Researcher: A glutamine sits among the greasy side chains of one helix in our target, the DNA-binding protein B9Q04_09250 from Candidatus Marsarchaeota. The sequence may be just one domain of it: MSYGGGSGGDDYDAELEELKRRQIARLQQRAASEEQAAAEAEAEEGRRQAVLRRVLTPEARQRLQNVKMVRYELARVLEDQIIALYQSGRIDRPITDEALKQLLARISASNTRDTSITIRRKGEV

The starting design is a 65-residue minibinder: SSEDEKKEILKELQQIMFAIIKELMLLIKPKDNGEISEEELEEIEKIVEKNFKKYLEKYREAVSQ

Predicted starting complex, target first:
């Protein structure tokens, strides 16, 4: 009468439980990181729009929105430069529609000198 | 080649960013002589470089999907 106590099943169950805990923790960390990144992006976009509302007259905002519908990437570049100039403390009055028109005209004239920028959007690499 | 085309596009983007800031500073200056000082040029370059790094990062993400 001898008994071989096989405890290999207990070791396997413990290792499986550890793997499950690690996977759950990994998923929770990833979800929290994604949620935080989304909240930060939304907050950043809100701050950008608040700045643009302060530094552009309503007519200038409308013009920029119209540009955004046709040339989205150019409009985003313009927004970034306007925001950066505001952050440098150089803007003490809103940019008028006339000033924005002059800026756009000078940018177009520069591109007409065979300095054209084609910003391609790639859905794949 | 595709690498030469990519370099040209990035160079043109940086030139446009510099031109935008330069023209904005000229448009918002009070009734001055319309000249941009050497200190202002350095400020423009720093602003452009900071924003240009943002576009480089977005471009790398789009290409490496």
């Amino acid at each position: 009468m001898s008994y071989g106590g096989g405890s290999g099943g207990d070791d396997y169950d413990a290792e499986l439980e550890e793997l499950k805990r690690r996977q759950i923790a990994r998923l929770q960390q990833r979800a929290a990181s994604e949620e935080q990144a989304a909240a930060e992006a939304e907050a950043e976009e809100g701050r950008r729009q608040a700045v643009l509302r302060r530094v552009l007259t309503p007519e200038a905002r409308q013009r920029l929105q119209n540009v955004k519908m046709v040339r989205y990437e150019l409009a985003r570049v313009l927004e970034d430069q306007i925001i950066a100039l505001y952050q440098s403390g150089r803007i003490d009055r809103p940019i008028t529609d006339e000033a924005l028109k002059q800026l756009l005209a000078r940018i177009s004239a520069s591109n007409t000198r065979d300095t054209s920028i084609t910003i391609r959007r790639k859905g794949e690499v | 080649s595709s690498e030469d085309e990519k370099k040209e596009i990035l160079k043109e983007l940086q030139q446009i960013m510099f031109a935008i800031i330069k023209e904005l500073m000229l448009l918002i200056k009070p009734k001055d002589n319309g000249e941009i000082s050497e200190e202002e040029l350095e400020e423009i370059e720093k602003i452009v470089e900071k924003n240009f790094k943002k576009y480089l990062e977005k471009y790398r993400e789009a290409v490496s999907q």

Modeller: The structures and binding effects here, however believable, are computed rather than measured. The start has no reliably predicted binding mode. Each trial makes substitutions in the incumbent, the best binder so far.

Researcher: Evaluate glutamine 15 to lysine, isoleucine 16 to leucine and lysine 31 to methionine, in the binder's first helix.

Modeller: The variant probably outperforms the start and becomes the incumbent. A defined pose emerges, with Leu16 against the target's Leu74 and Val77, while Lys15 and Met31 make no lasting contact. Leucine may suit that hydrophobic patch, but none of the three is tested alone.

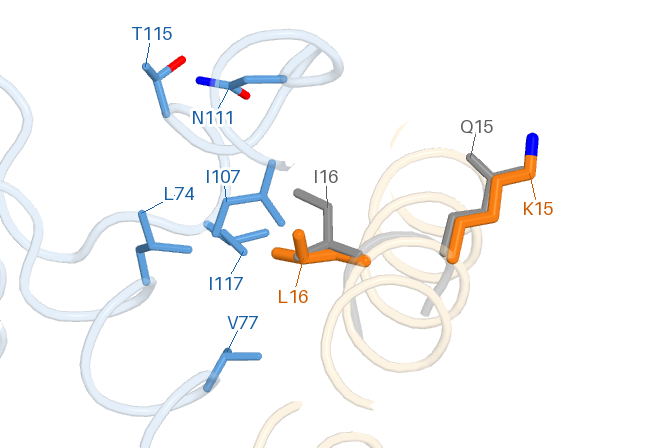
Isoleucine 16 to leucine and glutamine 15 to lysine near the target's Leu74 and Val77, with old side chains gray, new ones orange and target residues blue. Here and below, any dashes link polar atoms that lie close in one sampled model; the text goes by what most predictions agree on, which may be fewer bonds.

Researcher: Is the binder improved by leucine 13 to isoleucine, leucine 24 to arginine and isoleucine 47 to glutamine?

Modeller: It appears not; predicted binding worsens sharply, and the pose becomes uncertain. The incumbent's Leu13 touches the target's Val77, and Ile47, in the second helix, grazes the target. Leu24 nestles among the target's Ile82, Leu85 and Leu103, where burying a charge is plausibly costly.

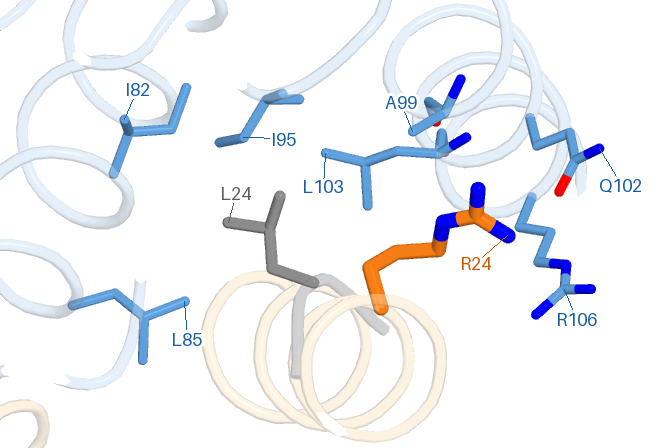
Leucine 24 to arginine, overlaid on the earlier pose near the target's Ile82, Leu85 and Leu103.

Researcher: True or false: leucine 13 to tyrosine with isoleucine 47 to valine would outperform the incumbent.

Modeller: False, it is predicted to underperform, with no dependable pose. Tyrosine puts a bulky ring where leucine meets the target's Val77, and valine shortens an already marginal contact. Either could matter.

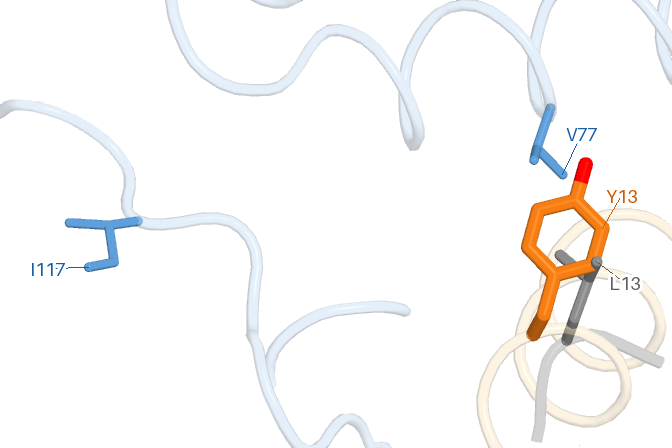
Leucine 13 to tyrosine near the target's Val77 and Ile117.

Researcher: Is leucine 24 to methionine with tyrosine 55 to phenylalanine a gain or a loss?

Modeller: Seemingly a loss, and the modelled pose is unreliable. In the incumbent, second-helix Tyr55 rests on the target's Val77 and hydrogen-bonds to its Asp80. Phenylalanine lacks that hydroxyl, while the more flexible methionine may fill Leu24's hydrophobic site less snugly.

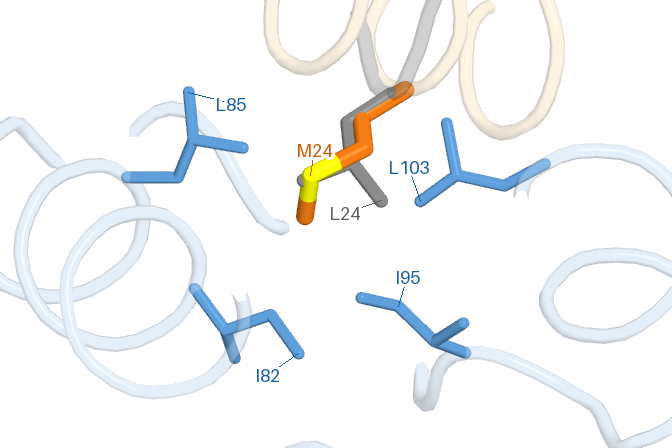
Leucine 24 to methionine beside the target's Ile82, Leu85 and Leu103.

Researcher: Evaluate methionine 17 to isoleucine with tyrosine 55 to leucine.

Modeller: It probably underperforms the incumbent, without a settled pose. Met17 lies against the target's Gln81, which the shorter, branched isoleucine may not reach. Leucine at 55 gives up both ring and hydroxyl.

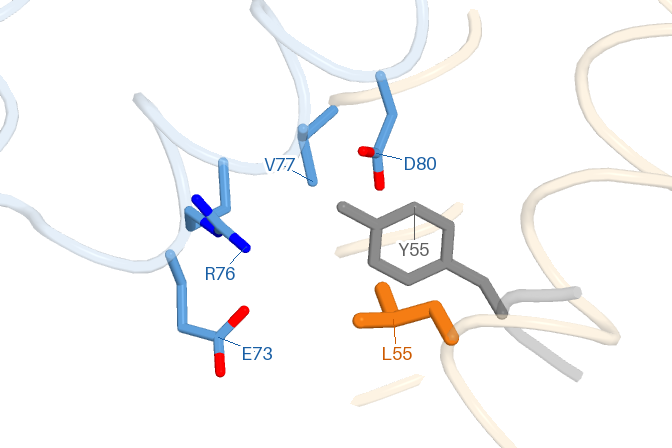
Tyrosine 55 to leucine near the target's Val77 and Asp80.

Researcher: Is the binder improved by methionine 25 to lysine with tyrosine 55 to leucine?

Modeller: It appears not; predicted binding falls steeply, with no trustworthy pose. Besides losing the tyrosine, it puts a positive charge where Met25 touches the target's Arg90. Repulsion could explain the deeper fall.

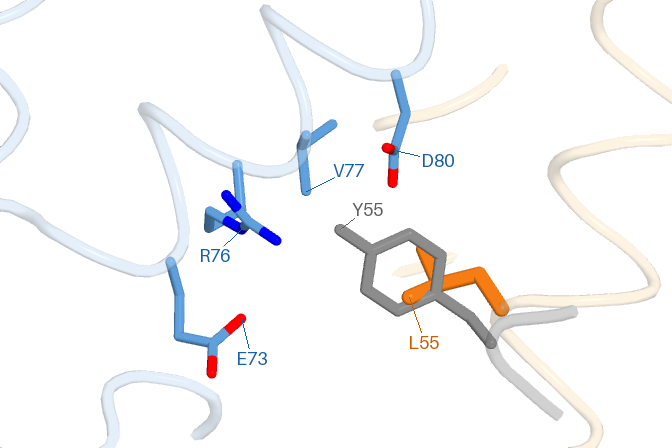
Tyrosine 55 to leucine, overlaid on the earlier pose near the target's Val77 and Asp80.

Researcher: True or false: isoleucine 21 to methionine with tyrosine 55 to phenylalanine would outperform the incumbent.

Modeller: False, the two are predicted to roughly tie, so the incumbent stays. Met21 keeps the contact with the target's Gln81 and reaches its Leu85 too. But the pose moves, Phe55 disengages, and the binder's Leu13, Leu27 and Asn51 lose contacts. Gains and losses may cancel.

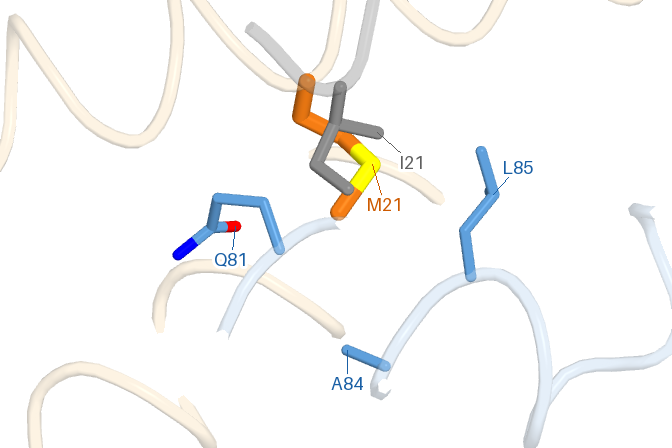
Isoleucine 21 to methionine beside the target's Gln81 and Leu85.

Researcher: Is isoleucine 20 to tryptophan, with glutamate 40 to glutamine and glutamate 43 to aspartate, a gain or a loss?

Modeller: Seemingly a large loss, with the predicted pose in doubt. Ile20 fits among the target's Val77, Leu78, Gln81 and Ile107, where tryptophan may be too big. Both second-helix glutamates form salt bridges with the target's Arg90; one is now neutralized and the other shortened.

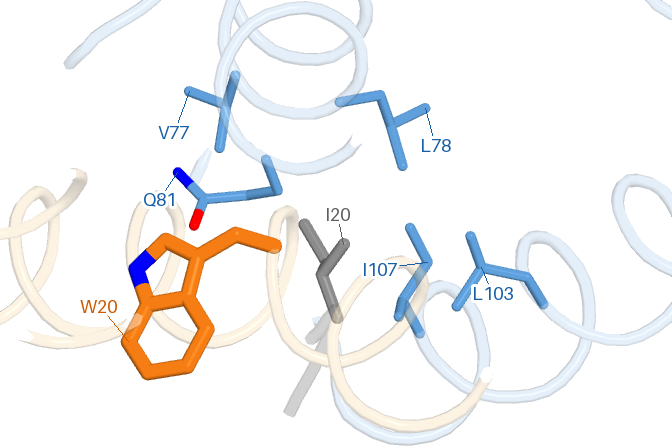
Isoleucine 20 to tryptophan, overlaid on the earlier pose among the target's Val77, Leu78, Gln81 and Ile107.

Researcher: Evaluate isoleucine 9 to asparagine, methionine 17 to threonine and tyrosine 55 to phenylalanine.

Modeller: It probably underperforms by a wide margin, and no clear pose remains. Ile9 has no stable contact to lose, but threonine may fall short of the target's Gln81, and the bond to its Asp80 needs the tyrosine hydroxyl. Asparagine and threonine also tend to weaken helices.

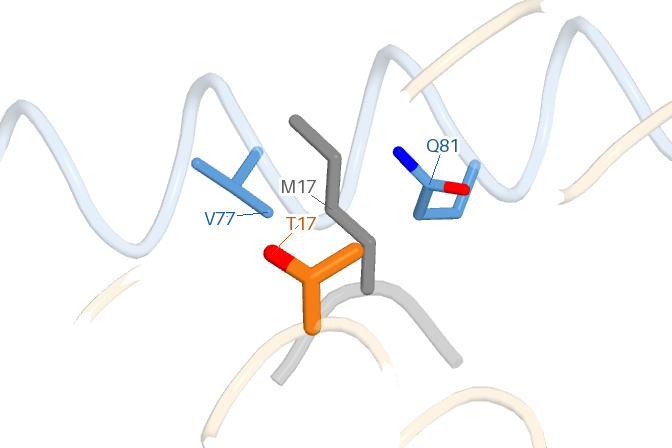
Methionine 17 to threonine, overlaid on the earlier pose near the target's Val77 and Gln81.

Researcher: Is the binder improved by glutamate 23 to glutamine with isoleucine 47 to glutamine?

Modeller: It appears not; computed binding is much worse and the pose unresolved. Glu23 touches the target's Leu103 and pairs with its Arg106, a salt bridge glutamine cannot make. Gln47 also brings a polar group toward the target's Ala84 and Leu85.

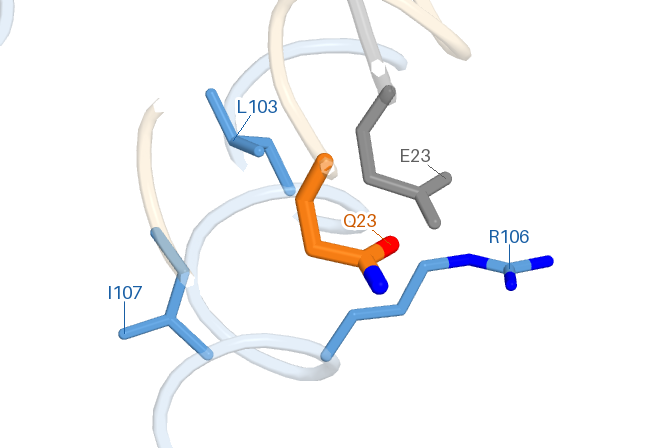
Glutamate 23 to glutamine beside the target's Leu103 and Arg106.

Researcher: True or false: leucine 24 to tryptophan with isoleucine 28 to alanine would outperform the incumbent.

Modeller: False, it is expected to underperform badly, with no convincing pose. Tryptophan may overfill Leu24's site, while alanine removes most of the side chain that meets the target's loop residues Arg90 and Ile91. Added bulk in one place does not seem to repay its removal nearby.

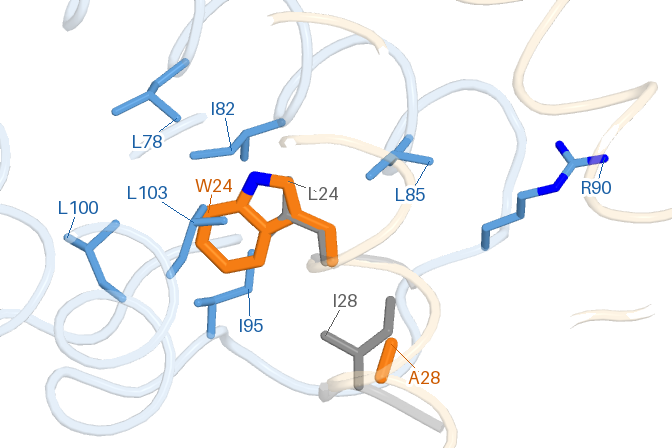
Leucine 24 to tryptophan and isoleucine 28 to alanine near the target's Leu85, Arg90 and Leu103.

Researcher: Is proline 30 to glutamate with valine 48 to leucine a gain or a loss?

Modeller: Seemingly a large predicted gain, and this becomes the incumbent. Neither old residue holds on to the target. Now Glu30 forms a salt bridge with the target's Arg106, while Leu48 lies against its Gln81 and Leu85 and hydrogen-bonds to Gln81 through the binder's backbone. The pose adjusts, bringing the binder's Ile20 from Gln81 onto the target's Leu74. Removing proline may also steady the first helix, though the credit cannot be divided.

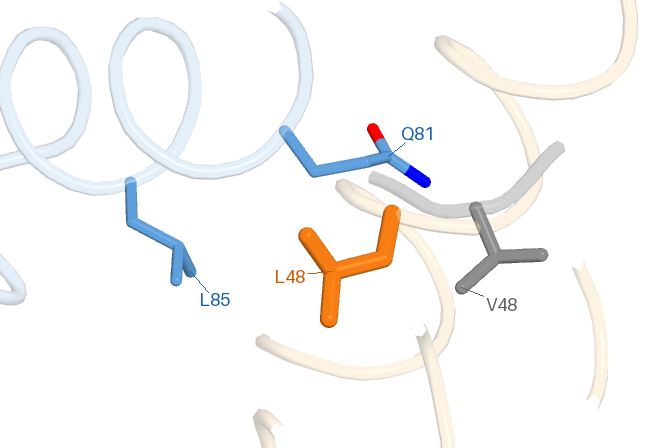
Valine 48 to leucine beside the target's Gln81 and Leu85.

Researcher: Evaluate glutamate 23 to methionine with isoleucine 44 to glutamine.

Modeller: It probably underperforms severely, and the pose is no longer reliable. Glu23 now lies against the target's Arg106 and Ile107, and Ile44 against its Arg90. An arginine's stalk offers a greasy surface, which glutamine may cover poorly, though methionine could also be responsible.

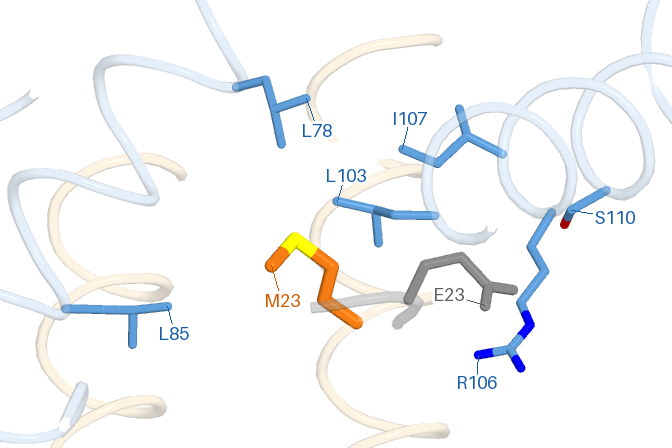
Glutamate 23 to methionine, overlaid on the earlier pose near the target's Arg106 and Ile107.

Researcher: Is the binder improved by alanine 19 to isoleucine with glutamate 43 to lysine?

Modeller: It appears so, by a large predicted margin, and both are carried into the new incumbent. Ala19 only brushes the target's Ile107 and Ser110, whereas isoleucine sits firmly against them. Position 43 skims the target's Arg90 with either charge, so filling the gap at 19 is the likelier, though unproven, cause. The binder's Ile9, Glu12 and Met31 also engage the target's Glu73, Arg71 and Ile95 respectively, while Leu16, Met17 and Ile20 give up some contacts.

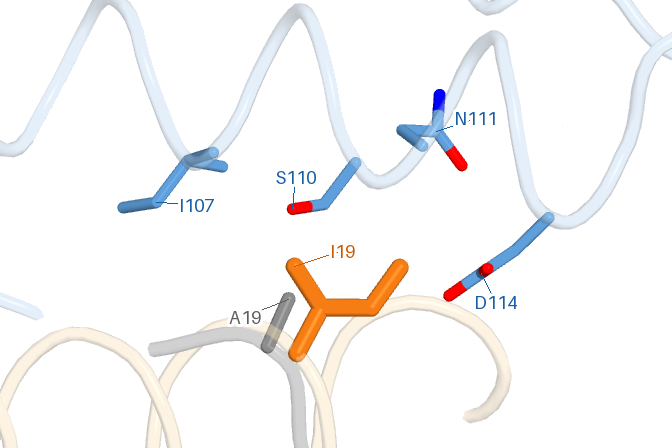
Alanine 19 to isoleucine beside the target's Ile107 and Ser110.

Researcher: True or false: methionine 17 to valine, isoleucine 47 to valine and tyrosine 59 to lysine would outperform the incumbent.

Modeller: False, it is predicted to do far worse. Position 17 stays unengaged, Val47 settles against the target's Ala84 and Ser88, and Lys59 replaces ring contact with a salt bridge to its Glu73. Those apparent gains may be outweighed elsewhere: the binder's Ile9 and Glu12 let go, Phe52 loses its backbone bond to the target's Gln81, and Lys43 approaches the like-charged Arg90 of the target.

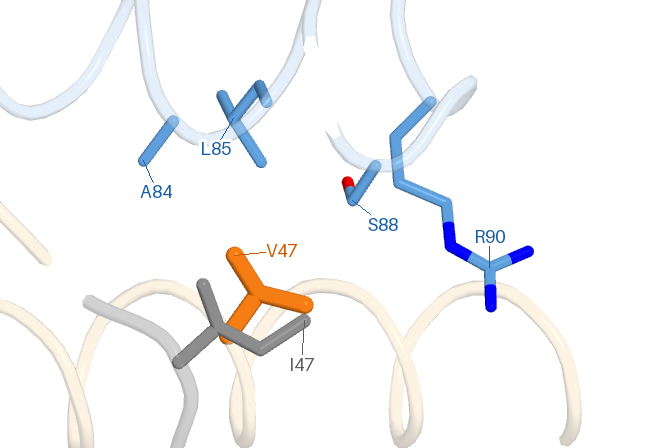
Isoleucine 47 to valine near the target's Ala84, Ser88 and Arg90.

Researcher: Is leucine 13 to tyrosine with tyrosine 55 to leucine a gain or a loss?

Modeller: Seemingly a loss in predicted binding. Tyr13 keeps the target's Val77 but loses its Glu73. Tyr55 in the incumbent hydrogen-bonds to that glutamate and covers the target's Arg76 and Val77, whereas leucine meets only its Asp80. The binder's Ile9 and Glu12 detach too, suggesting this end of the interface loosens.

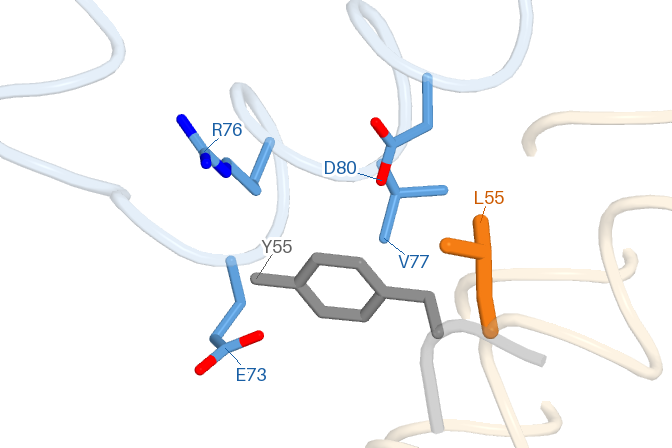
Tyrosine 55 to leucine near the target's Glu73, Arg76, Val77 and Asp80.

Researcher: Evaluate isoleucine 9 to asparagine, glutamate 23 to glutamine and tyrosine 59 to arginine.

Modeller: It probably underperforms the incumbent. Asn9 leaves the target's Glu73, Gln23 keeps its Arg106 and Ile107 but drops Leu103, and the binder's Phe52 parts from the target's Gln81. Arg59 retains contact with Glu73 and adds a salt bridge, which again seems not to repay the lost packing.

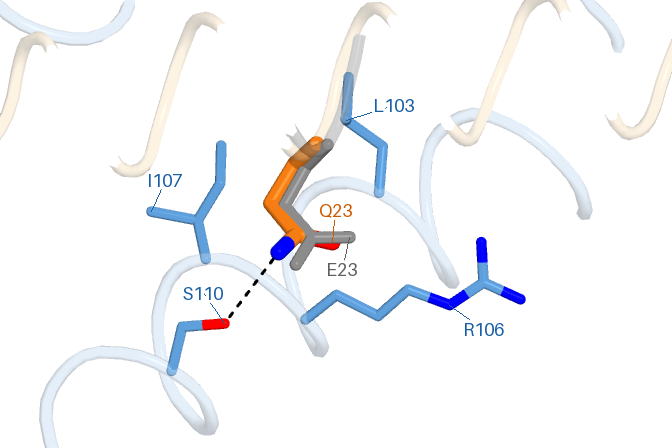
Glutamate 23 to glutamine near the target's Leu103, Arg106 and Ile107.

Researcher: Is the binder improved by isoleucine 21 to valine, glutamate 23 to alanine and isoleucine 44 to leucine?

Modeller: It appears not; predicted binding hardly changes, and the incumbent stands. Position 21 still grazes the target's Gln81, and Leu44 preserves the contact with its Arg90. Ala23 only brushes its former partners, but the binder's Leu26 reaches the target's Arg106, perhaps compensating. So Glu23 looks dispensable in this setting.

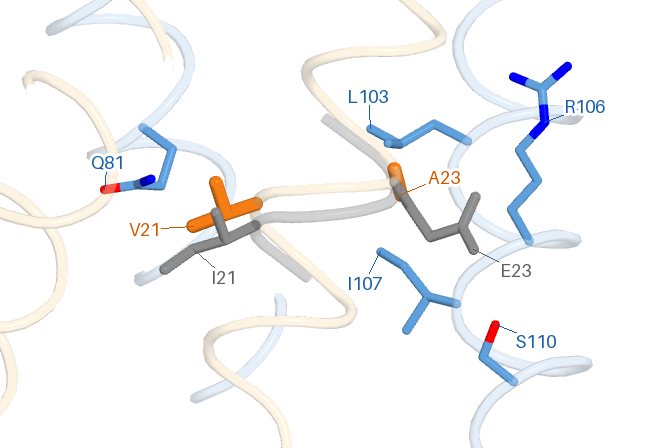
Glutamate 23 to alanine and isoleucine 21 to valine near the target's Gln81, Leu103, Arg106 and Ile107.

Researcher: True or false: glutamate 23 to aspartate, leucine 27 to threonine and asparagine 51 to serine would outperform the incumbent.

Modeller: False, it is predicted to fall far behind. Asp23 loses the target's Ile107. Thr27 hydrogen-bonds to the target's Arg106, but of leucine's partners, Ile95, Ala99 and Leu103, it keeps only the alanine. Ser51 preserves the hydrogen bonds to the target's Asp80 backbone and Gln81, yet loses its Ala84. Shorter side chains plausibly sacrifice too much hydrophobic contact.

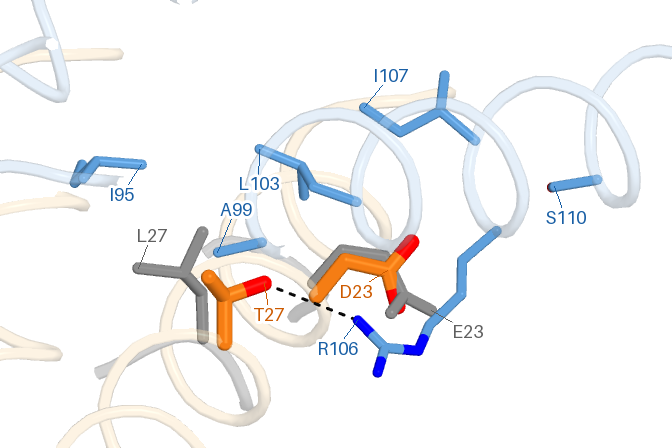
Glutamate 23 to aspartate and leucine 27 to threonine near the target's Ile95, Leu103, Arg106 and Ile107.

Researcher: Which design is best overall?

Modeller: The incumbent carrying Lys15, Leu16, Ile19, Glu30, Met31, Lys43 and Leu48, which has a confidently modelled interface and is predicted to bind far better than the start. Its sequence is: SSEDEKKEILKELQKLMFIIIKELMLLIKEMDNGEISEEELEKIEKILEKNFKKYLEKYREAVSQ

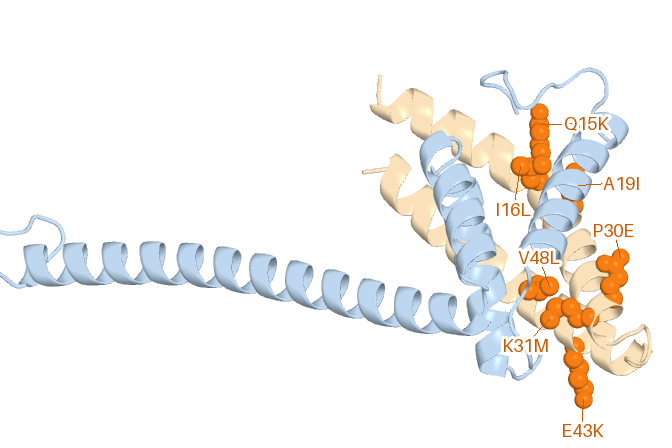
The final complex, target pale blue and binder pale orange, with side chains that differ from the start as orange spheres.

Researcher: What does this target want from a binder?

Modeller: The predictions favor aliphatic side chains along the binder's first helix, at 13, 16, 19, 20, 24, 27 and 28, covering the target's hydrophobic face from Leu74 and Val77 to Leu85, Leu103 and Ile107. On the second helix, they favor a hydrophobic residue at 44, leucine at 48, and aromatics at 52, 55 and 59. The target's Gln81 takes hydrogen bonds from the binder's Asn51 and the backbone at 48 and 52. Around the rim, binder glutamates 12, 30 and 40 pair with the target's Arg71, Arg106 and Arg90.

They disfavor tryptophan at 20 or 24, a charge at 24, polar residues at 27, 44 or 47, and leucine at 55, though each comes with other substitutions, so the blame is inferred. Filling gaps appears to help, while a new salt bridge or hydrogen bond does not appear to make up for lost packing.